# Editing a nanobody against the UPF0102 protein F4X08_15115

The target, UPF0102 protein F4X08_15115 from the FCB group (possibly one domain of it): MAPIPGTHPEDNMTASKQILGSRGESIAEAFLRRKGHAVLARNYRDPVSRCEIDLITRDGDELVFVEVKAGTGRRFGDPHSWVDARKQRHIARAARRFLQERRWHETPCRFDVIGIDLSRNPPGVTHLEHAFWSAV

The starting nanobody: QVQLQESGGGLVQAGGSLRLSCAASGSISNVRYMGWYRQAPGKQRELVAHSRSSRGQYYADSVKGRFTISRDNAKNTVYLQMNSLKPEDTAVYYCNAEVVEEPGTTKEYWGQGTQVTVSS

Co-folded model of the target and the binder:
Amino acid sequence: MAPIPGTHPEDNMTASKQILGSRGESIAEAFLRRKGHAVLARNYRDPVSRCEIDLITRDGDELVFVEVKAGTGRRFGDPHSWVDARKQRHIARAARRFLQERRWHETPCRFDVIGIDLSRNPPGVTHLEHAFWSAV
Amino acid sequence: QVQLQESGGGLVQAGGSLRLSCAASGSISNVRYMGWYRQAPGKQRELVAHSRSSRGQYYADSVKGRFTISRDNAKNTVYLQMNSLKPEDTAVYYCNAEVVEEPGTTKEYWGQGTQVTVSS
């Protein structure tokens, strides 16, 4: 009996993770738009390093690089620990590439994290502004 | 642990008015925005109006000129005055709020909803 697409254990886990990630990003985007952000890019990937940024927005004069953490857990732990140092470096590298491509060397920017709790209905949203600092 | 409680819904004839209220309670330090959404049967939840603490107000095009949002920040309460109601306004109305949990961290909360039914 041939497996139906999306029913293989590995495929189900991968598809579920992609679905959770994509849904989380859509919720975060809607939330940021409610706050007055303009969305500039989704799922930006630095073509050289392959480092990624989930959302890039503008909040007034400030450019915001956003990491979205989505899941179905009751708790995500301390919000300040949601992005480890390795991930911070990856986001910063992609952010530097994004700025270089556009020659935006003087633009004020910050790094934010948004947690999406998909076990709630409606999903829970936690926003950590200025979650970490990095030179760009 | 913030809870939002809506009130003021009900049945009203077309052309009539209703005033919705939503009070936030619990451990509240600062509220960034409060607003109203609605969801009609079989449709997605849509933004109706919201008020940001340091910025003006937003209204969906379908309600401009008929609905007015206002806030009482001292009571952490938002109101939606709904005038010239149409059958198309029939929906469950939900309050939402963005609350500061600690410096640099906010959370979004939703109420349970209140039914508004506008009859012809």
């Amino acid at each position: 009996m041939a497996p139906i697409p999306g029913t293989h254990p590995e495929d189900n886990m991968t598809a579920s993770k992609q679905i959770l990630g994509s849904r989380g990003e859509s919720i975060a985007e809607a939330f940021l738009r409610r706050k007055g952000h303009a969305v500039l890019a989704r799922n930006y990937r630095d073509p050289v390093s392959r480092c990624e940024i989930d959302l890039i927005t503008r909040d007034g004069d400030e450019l915001v690089f956003v990491e979205v953490k989505a899941g179905t857990g009751r708790r995500f732990g301390d919000p300040h620990s949601w992005v480890d140092a390795r991930k911070q470096r990856h986001i910063a590298r992609a952010a530097r590439r994004f700025l270089q491509e556009r020659r935006w060397h003087e633009t004020p920017c910050r790094f934010d994290v948004i947690g999406i709790d998909l076990s709630r209905n409606p999903p829970g949203v936690t926003h950590l502004e200025h979650a970490f600092w990095s030179a760009v | 642990q913030v809870q939002l409680q809506e009130s003021g819904g009900g049945l009203v004839q077309a052309g009539g008015s209703l005033r919705l209220s939503c009070a936030a309670s619990g451990s509240i330090s600062n509220v960034r925005y409060m607003g109203w959404y609605r969801q009609a049967p079989g449709k997605q939840r849509e933004l109706v109006a919201h008020s940001r603490s340091s910025r003006g107000q937003y209204y969906a095009d379908s309600v401009k000129g008929r609905f007015t949002i206002s806030r009482d920040n001292a009571k952490n309460t938002v109101y939606l005055q709904m005038n010239s109601l149409k059958p198309e306004d029939t929906a469950v109305y939900y309050c939402n709020a963005e609350v500061v949990e600690e410096p640099g961290t906010t959370k979004e909360y939703w109420g349970q909803g209140t039914q508004v039914t506008v009859s012809s």

The site includes the target's helical Phe31, Arg34 and Lys35, its strand from Val125 to Leu128, and nearby Pro79, His80 and Glu129. The nanobody's CDR3 pairs backbone to backbone along that strand, while CDR1, CDR2 and framework residues meet the helix. Numbering is sequential along each chain, not by an antibody scheme.

All structures and binding changes here are computer predictions, not measurements. Each variant is compared with the current lead, initially the starting nanobody, and all edits are in the binder.

## Thr105→Ile + Lys107→Arg + Glu108→Asp

In CDR3, Thr105 grazes the target strand and Lys107 rests on target Thr126. Glu108 touches target Phe31, salt-bridges Arg34 and pairs with Val125's backbone. Would these edits mature affinity?

No, predicted affinity erodes sharply. No reliable pose emerges. The shorter Asp may struggle to reach target Arg34, but no edit is isolated.

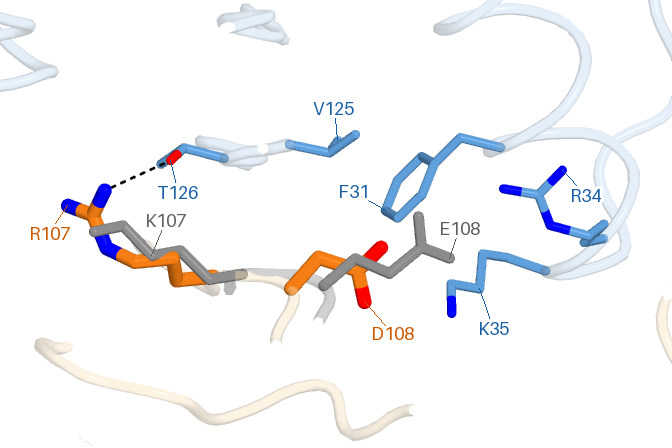
Glu108→Asp and Lys107→Arg near target Phe31, Arg34 and Thr126, with old side chains gray, new ones orange and target residues blue. Dashes in these pictures mark polar contacts in a single prediction; a bond that most other predictions lack is treated as absent in the text.

## Arg32→Pro + Glu102→Asp

CDR1's Arg32 salt-bridges target Glu129 and sits near the like-charged Lys35. CDR3's Glu102 brushes target His80. What is the predicted effect on binding?

Strongly negative. The binder has no dependable placement. Proline removes a charge and constrains the backbone, and either could contribute.

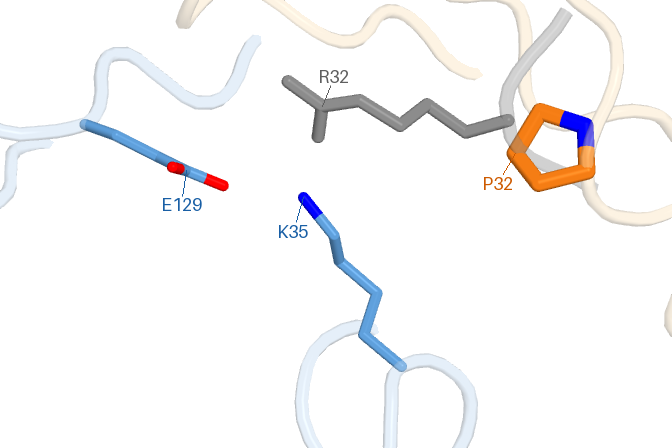
Arg32→Pro near target Lys35 and Glu129.

## Arg32→Ala + Gly104→Asn + Thr105→Leu

Arg32 pairs with target Glu129, whose backbone also bonds to CDR3's Gly104. Thr105 makes only glancing contact. Would this variant bind less well than the current lead?

Yes, less well, by prediction. Asn104 adds contacts with target Glu129, and Leu105 packs against Pro79, Thr126 and Leu128. However, Ala32 loses contact and binder Glu98 releases target Lys35. The lost salt bridges may outweigh the packing.

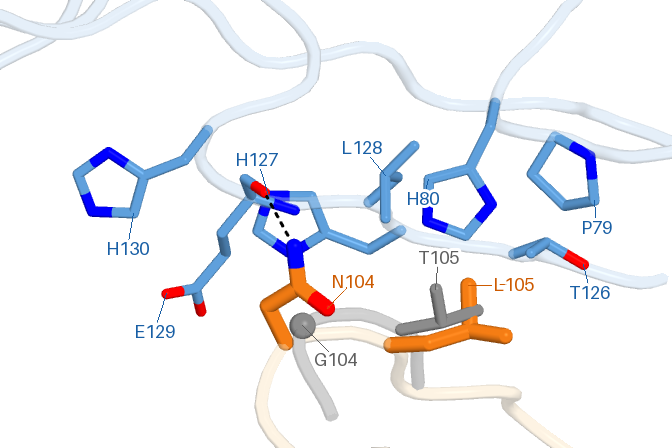
Gly104→Asn and Thr105→Leu near target Pro79, Leu128 and Glu129.

## Gly104→Arg + Thr105→Ile

Gly104 offers only a backbone bond to target Glu129, and Thr105 skims the strand. Is the interaction likely to be reinforced?

Yes, the model favors it, and this becomes the current lead. Arg104 keeps that bond, lies against target Leu128 and Glu129, and hydrogen-bonds to His80 and the backbones of Glu129 and His130. Ile105 packs against target Pro79 and Leu128. A long hydrogen-bond donor beside a hydrophobic branch seems to suit this mixed surface, though the credit is shared.

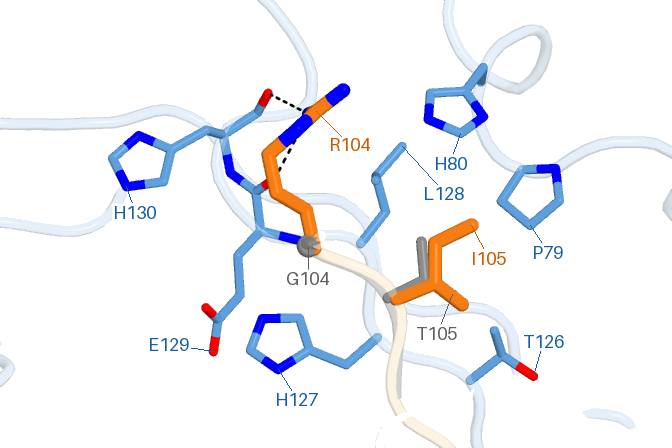
Gly104→Arg and Thr105→Ile near target Pro79, His80, Leu128 and Glu129.

## Ser53→Val + Lys107→Glu

CDR2's Ser53 has no lasting contact, while Lys107 leans on target Thr126. Would this count as affinity maturation?

No, computed affinity falls. Glu107 gains a hydrogen bond to target Thr126, Val53 stays uninvolved, and binder Tyr33 leaves target Lys35. That loss may offset the new bond.

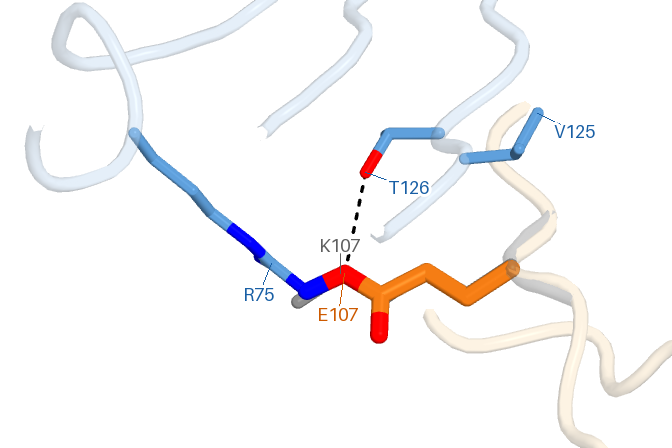
Lys107→Glu near target Val125 and Thr126.

## Tyr33→Phe + Glu98→Asn + Ile105→Val

CDR1's Tyr33 rests on target Lys35. CDR3's Glu98 salt-bridges that lysine and touches Phe31, while Ile105 covers target Pro79 and Leu128. What is the modelled effect?

Negative. Phe33 keeps its packing, but neutral Asn98 loses the salt bridge and smaller Val105 loses target Pro79. Either loss could be responsible.

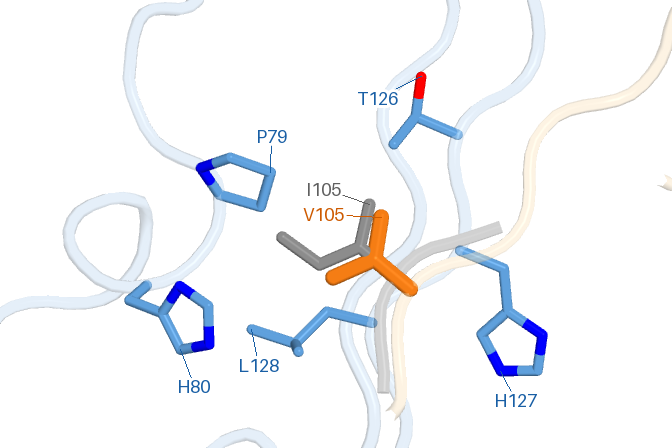
Ile105→Val near target Pro79 and Leu128.

## Gly56→Pro + Lys107→Glu

CDR2's Gly56 makes no regular contact, and Lys107 touches target Thr126. Would binding be weaker than the current lead's?

Yes, it is predicted to be weaker. Pro56 adds no contact, Glu107 only brushes the strand, and binder His50 leaves target Arg34. Looser packing is a possible cause.

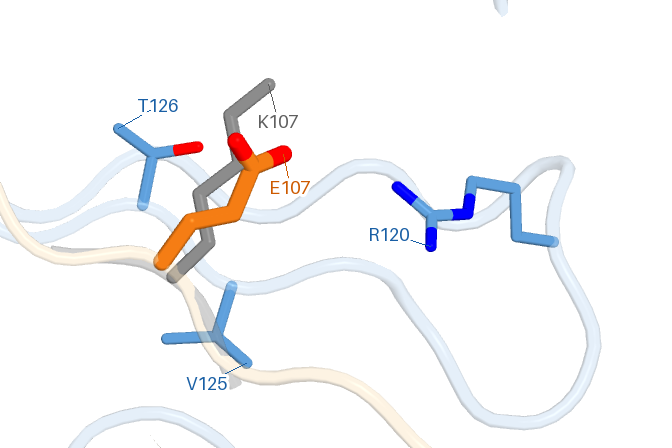
Lys107→Glu near target Arg120, Val125 and Thr126.

## Met34→Trp + Glu98→Asp + Val100→Leu

Neither CDR1's Met34 nor CDR3's Val100 steadily touches the target. Glu98 contacts target Phe31 and salt-bridges Lys35. Are these edits likely to strengthen the interaction?

Yes, predicted binding improves, and all three enter the current lead. Asp98 gives up target Phe31 but keeps the salt bridge, and binder Thr106 gains a hydrogen bond to the same lysine. Trp34 and Leu100 stay off the interface, so any contribution from them is presumably indirect, perhaps through loop shape.

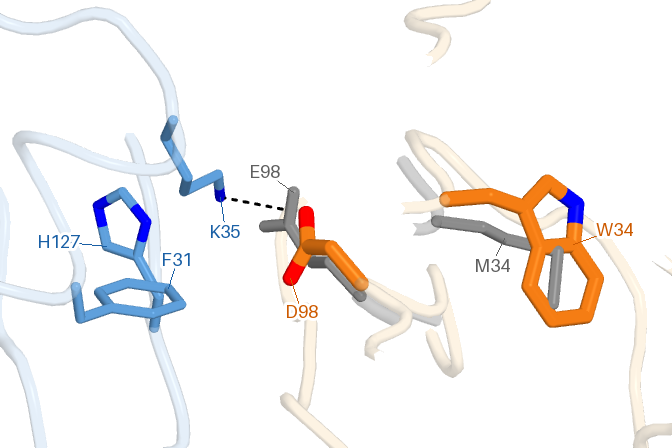
Glu98→Asp and Met34→Trp, with target Phe31, Lys35 and His127.

## Arg104→Gln + Ile105→Trp

Arg104 bonds to target His80, Glu129 and His130, and Ile105 sits on Pro79 and Leu128. Would this pair mature affinity?

No, modelled affinity drops steeply. Trp105 touches more of the target, but the pose shifts and Gln104 retains only faint contacts. The bulky ring may displace the loop, or glutamine may be unable to replace arginine's bonds.

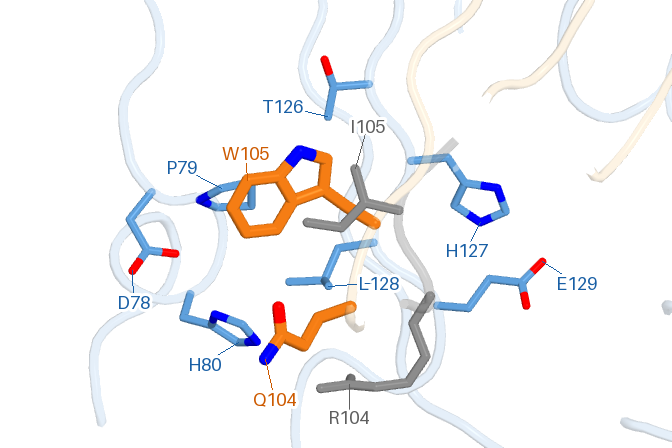
Ile105→Trp and Arg104→Gln near target Pro79, His80, Leu128 and Glu129.

## Tyr33→His + Ile105→Ala

Tyr33 now lies against target Arg34 and Lys35, and Ile105 against Pro79 and Leu128. What is the expected effect on binding?

Negative. The pose moves, His33 keeps only target Lys35, and Ala105 hardly reaches the strand. New polar contacts elsewhere apparently fail to repay the lost packing.

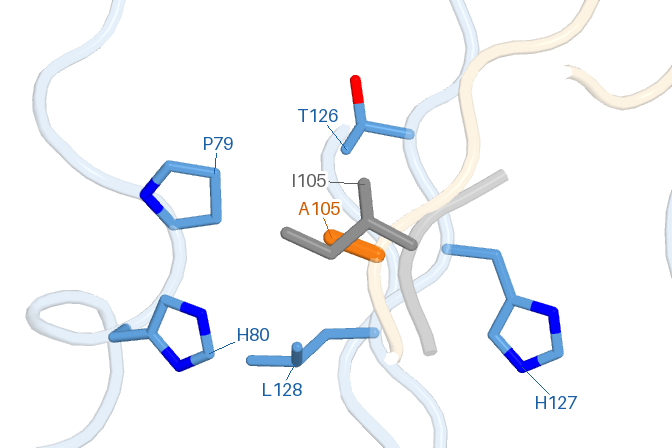
Ile105→Ala near target Pro79 and Leu128.

## Arg52→Glu + Ile105→Phe + Glu108→Val

CDR2's Arg52 hydrogen-bonds to the backbone of target Arg34, whose side chain pairs with Glu108. Ile105 contacts target Pro79 and Leu128. Would this variant bind less well?

Yes, far less well, the model suggests. It finds no convincing pose. Both polar holds on target Arg34 are probably forfeited, so Phe105 cannot be judged separately.

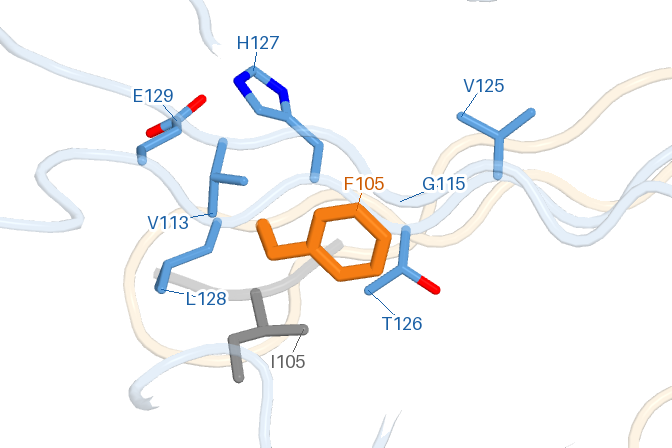
Ile105→Phe, laid onto the current lead's pose, near target Thr126 and Leu128.

## Arg32→Lys + Glu101→Ile + Lys107→Glu

Arg32 salt-bridges target Glu129, CDR3's Glu101 has no steady partner, and Lys107 rests on target Thr126. Is the interaction likely to be reinforced?

No, it is predicted to stay much as it is, and the current lead stands. Lys32 only grazes target Glu129, Ile101 makes no contact, and Glu107 keeps the packing. Binder Asn96 and Glu108 gain bonds to target Lys35, possibly balancing the losses.

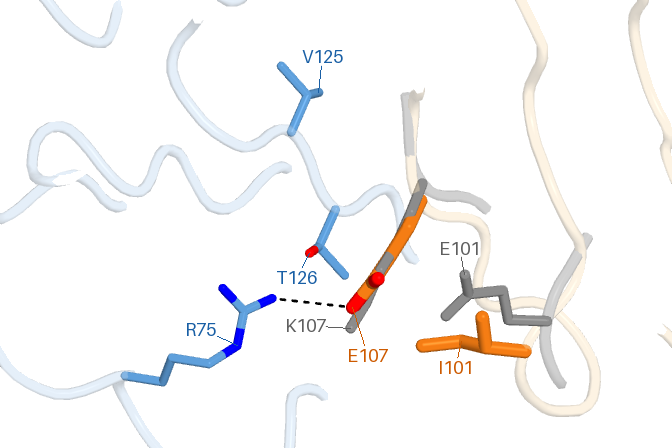
Lys107→Glu and Glu101→Ile, with target Val125 and Thr126.

## Glu102→Gly + Lys107→Glu

Glu102 now lacks a regular contact, while Lys107 packs against target Thr126. Would these be affinity-maturing edits?

No, predicted affinity declines. Glu107 trades that packing for a salt bridge with target Arg120, and Gly102 contacts nothing. The trade may be poor, or glycine may loosen CDR3.

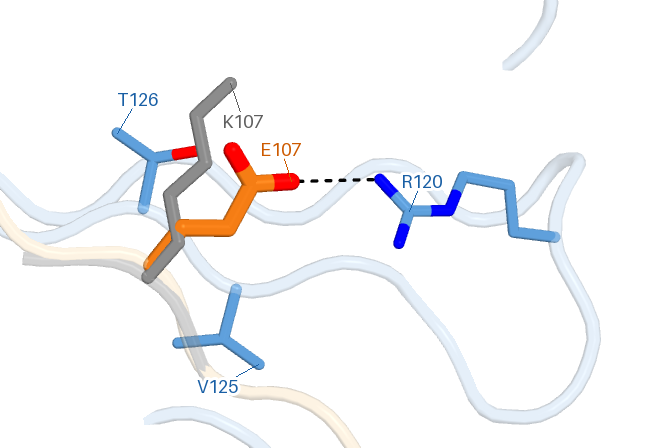
Lys107→Glu near target Arg120 and Thr126.

## Arg104→Asn + Thr106→Asn

Arg104 reaches target His80, Leu128, Glu129 and His130. CDR3's Thr106 bonds to target Lys35 and the backbone of His127. What is the computed effect?

Strongly negative. Both asparagines keep the backbone pairing, but the bonds to target His80, His130 and Lys35 vanish. Strand pairing alone seems insufficient.

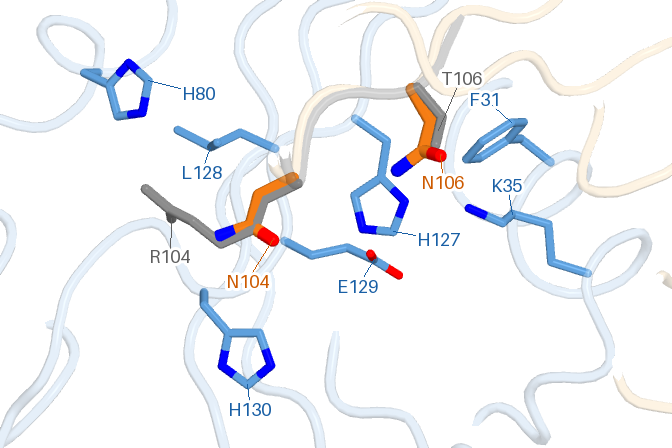
Arg104→Asn and Thr106→Asn near target Lys35, His80, His127 and Glu129.

## Ser53→Val + Val99→Ile

Neither Ser53 nor CDR3's Val99 holds a target contact. Would this variant bind more weakly than the current lead?

No, about as well in the model, and neither edit is kept. Both new side chains remain clear of the target, probably explaining the indifference.

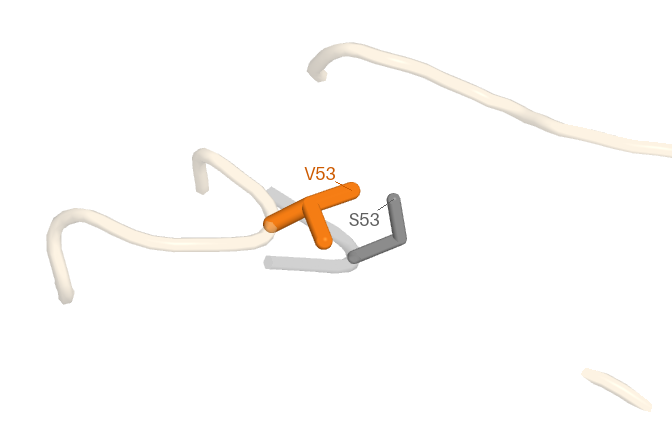
Ser53→Val, with no target residue close enough to draw.

## Arg52→Asp + Arg55→Phe

In CDR2, Arg52 bonds to target Arg34's backbone and Arg55 salt-bridges target Asp59. Is a firmer interaction likely?

No, it is predicted to be severely undermined. No trustworthy pose remains. Neither replacement can donate a side-chain hydrogen bond, and Asp52 may repel target Asp59.

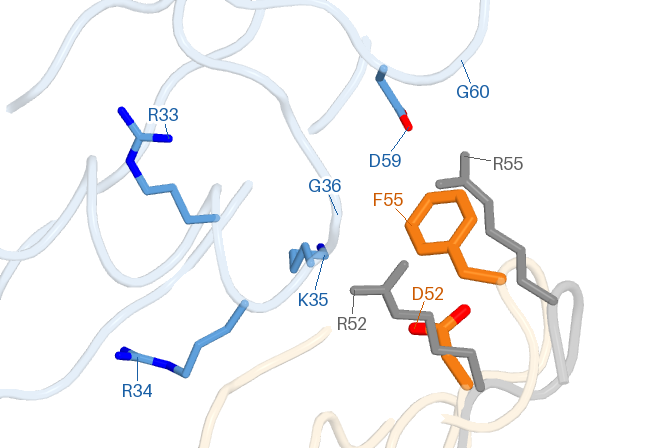
Arg55→Phe and Arg52→Asp, laid onto the current lead's pose, near target Arg34 and Asp59.

## Thr106→Leu + Glu108→Ile

Thr106 and Glu108 pair with the target strand while their side chains engage target Lys35 and Arg34, respectively. Would these edits mature affinity?

No, expected affinity erodes badly. The complex cannot be placed with confidence. Hydrophobic side chains plausibly leave those positive charges without their partners.

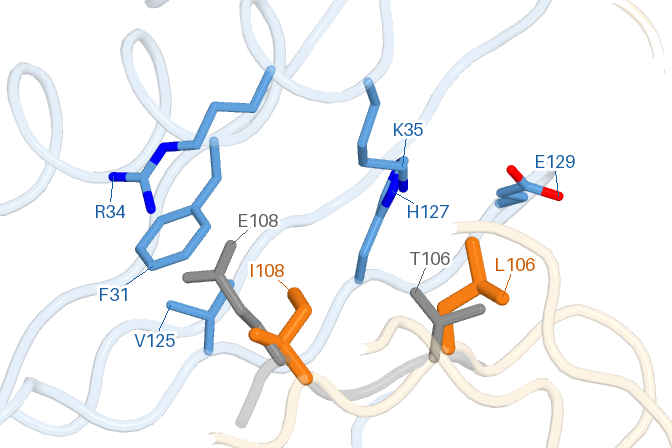
Thr106→Leu and Glu108→Ile near target Phe31, Arg34 and Lys35.

## Asn30→Gly + Gly56→Pro + Lys107→Glu

CDR1's Asn30 and CDR2's Gly56 lack steady contacts, and Lys107 touches target Thr126. What is the predicted effect?

Neutral, so the current lead remains. Glu107 packs against and hydrogen-bonds to target Thr126, while Gly30 and Pro56 stay uninvolved. The contacts do not clearly explain why Pro56 and Glu107 are tolerated here after faring worse in an earlier lead.

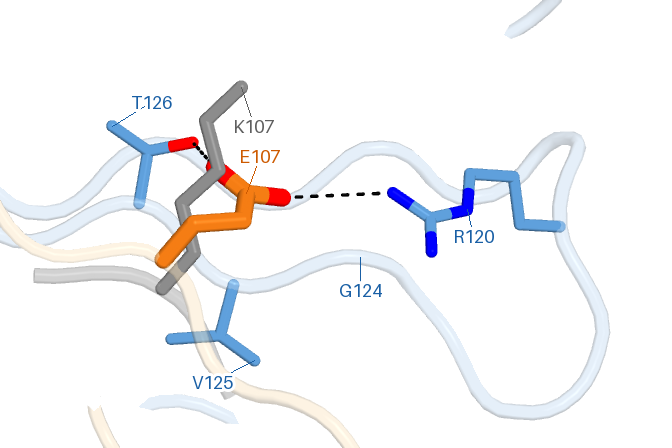
Lys107→Glu near target Arg120, Val125 and Thr126.

## What this target wants

The best design carries Met34→Trp + Glu98→Asp + Val100→Leu + Gly104→Arg + Thr105→Ile. It is predicted to bind far better than the start, with a confidently modelled interface.

Its sequence: QVQLQESGGGLVQAGGSLRLSCAASGSISNVRYWGWYRQAPGKQRELVAHSRSSRGQYYADSVKGRFTISRDNAKNTVYLQMNSLKPEDTAVYYCNADVLEEPRITKEYWGQGTQVTVSS

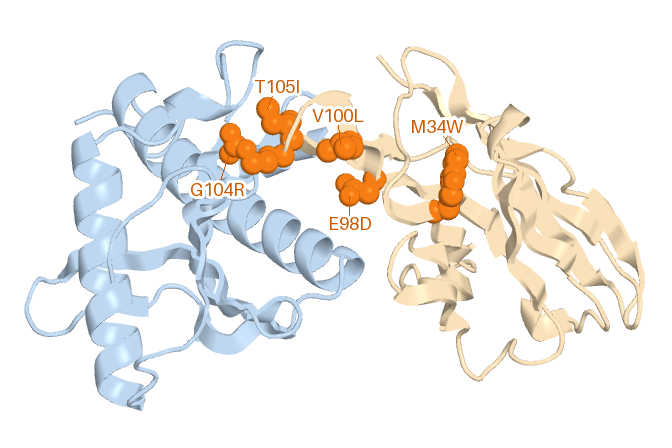
The final complex, with the target pale blue, the binder pale orange and changed side chains as orange spheres.

The predictions favor a CDR3 paired with the target strand through binder positions 104, 106 and 108. They prefer arginine at 104, reaching target His80 and His130, and isoleucine at 105, covering Pro79 and Leu128. Around target Arg34 and Lys35, they favor acidic binder residues at 98 and 108, threonine at 106 and tyrosine at 33. Binder Arg32, Arg52 and Arg55 complement target Glu129, Arg34's backbone and Asp59, while framework Tyr37 and Trp110 add packing.

Since the edits come in groups, the warnings are inferences. The predictions discourage shortening Arg104, putting small or aromatic residues at 105, making 106 or 108 hydrophobic, and placing an acid at 52. Glutamate at 107 accompanies no improvement, even when it forms a new bond.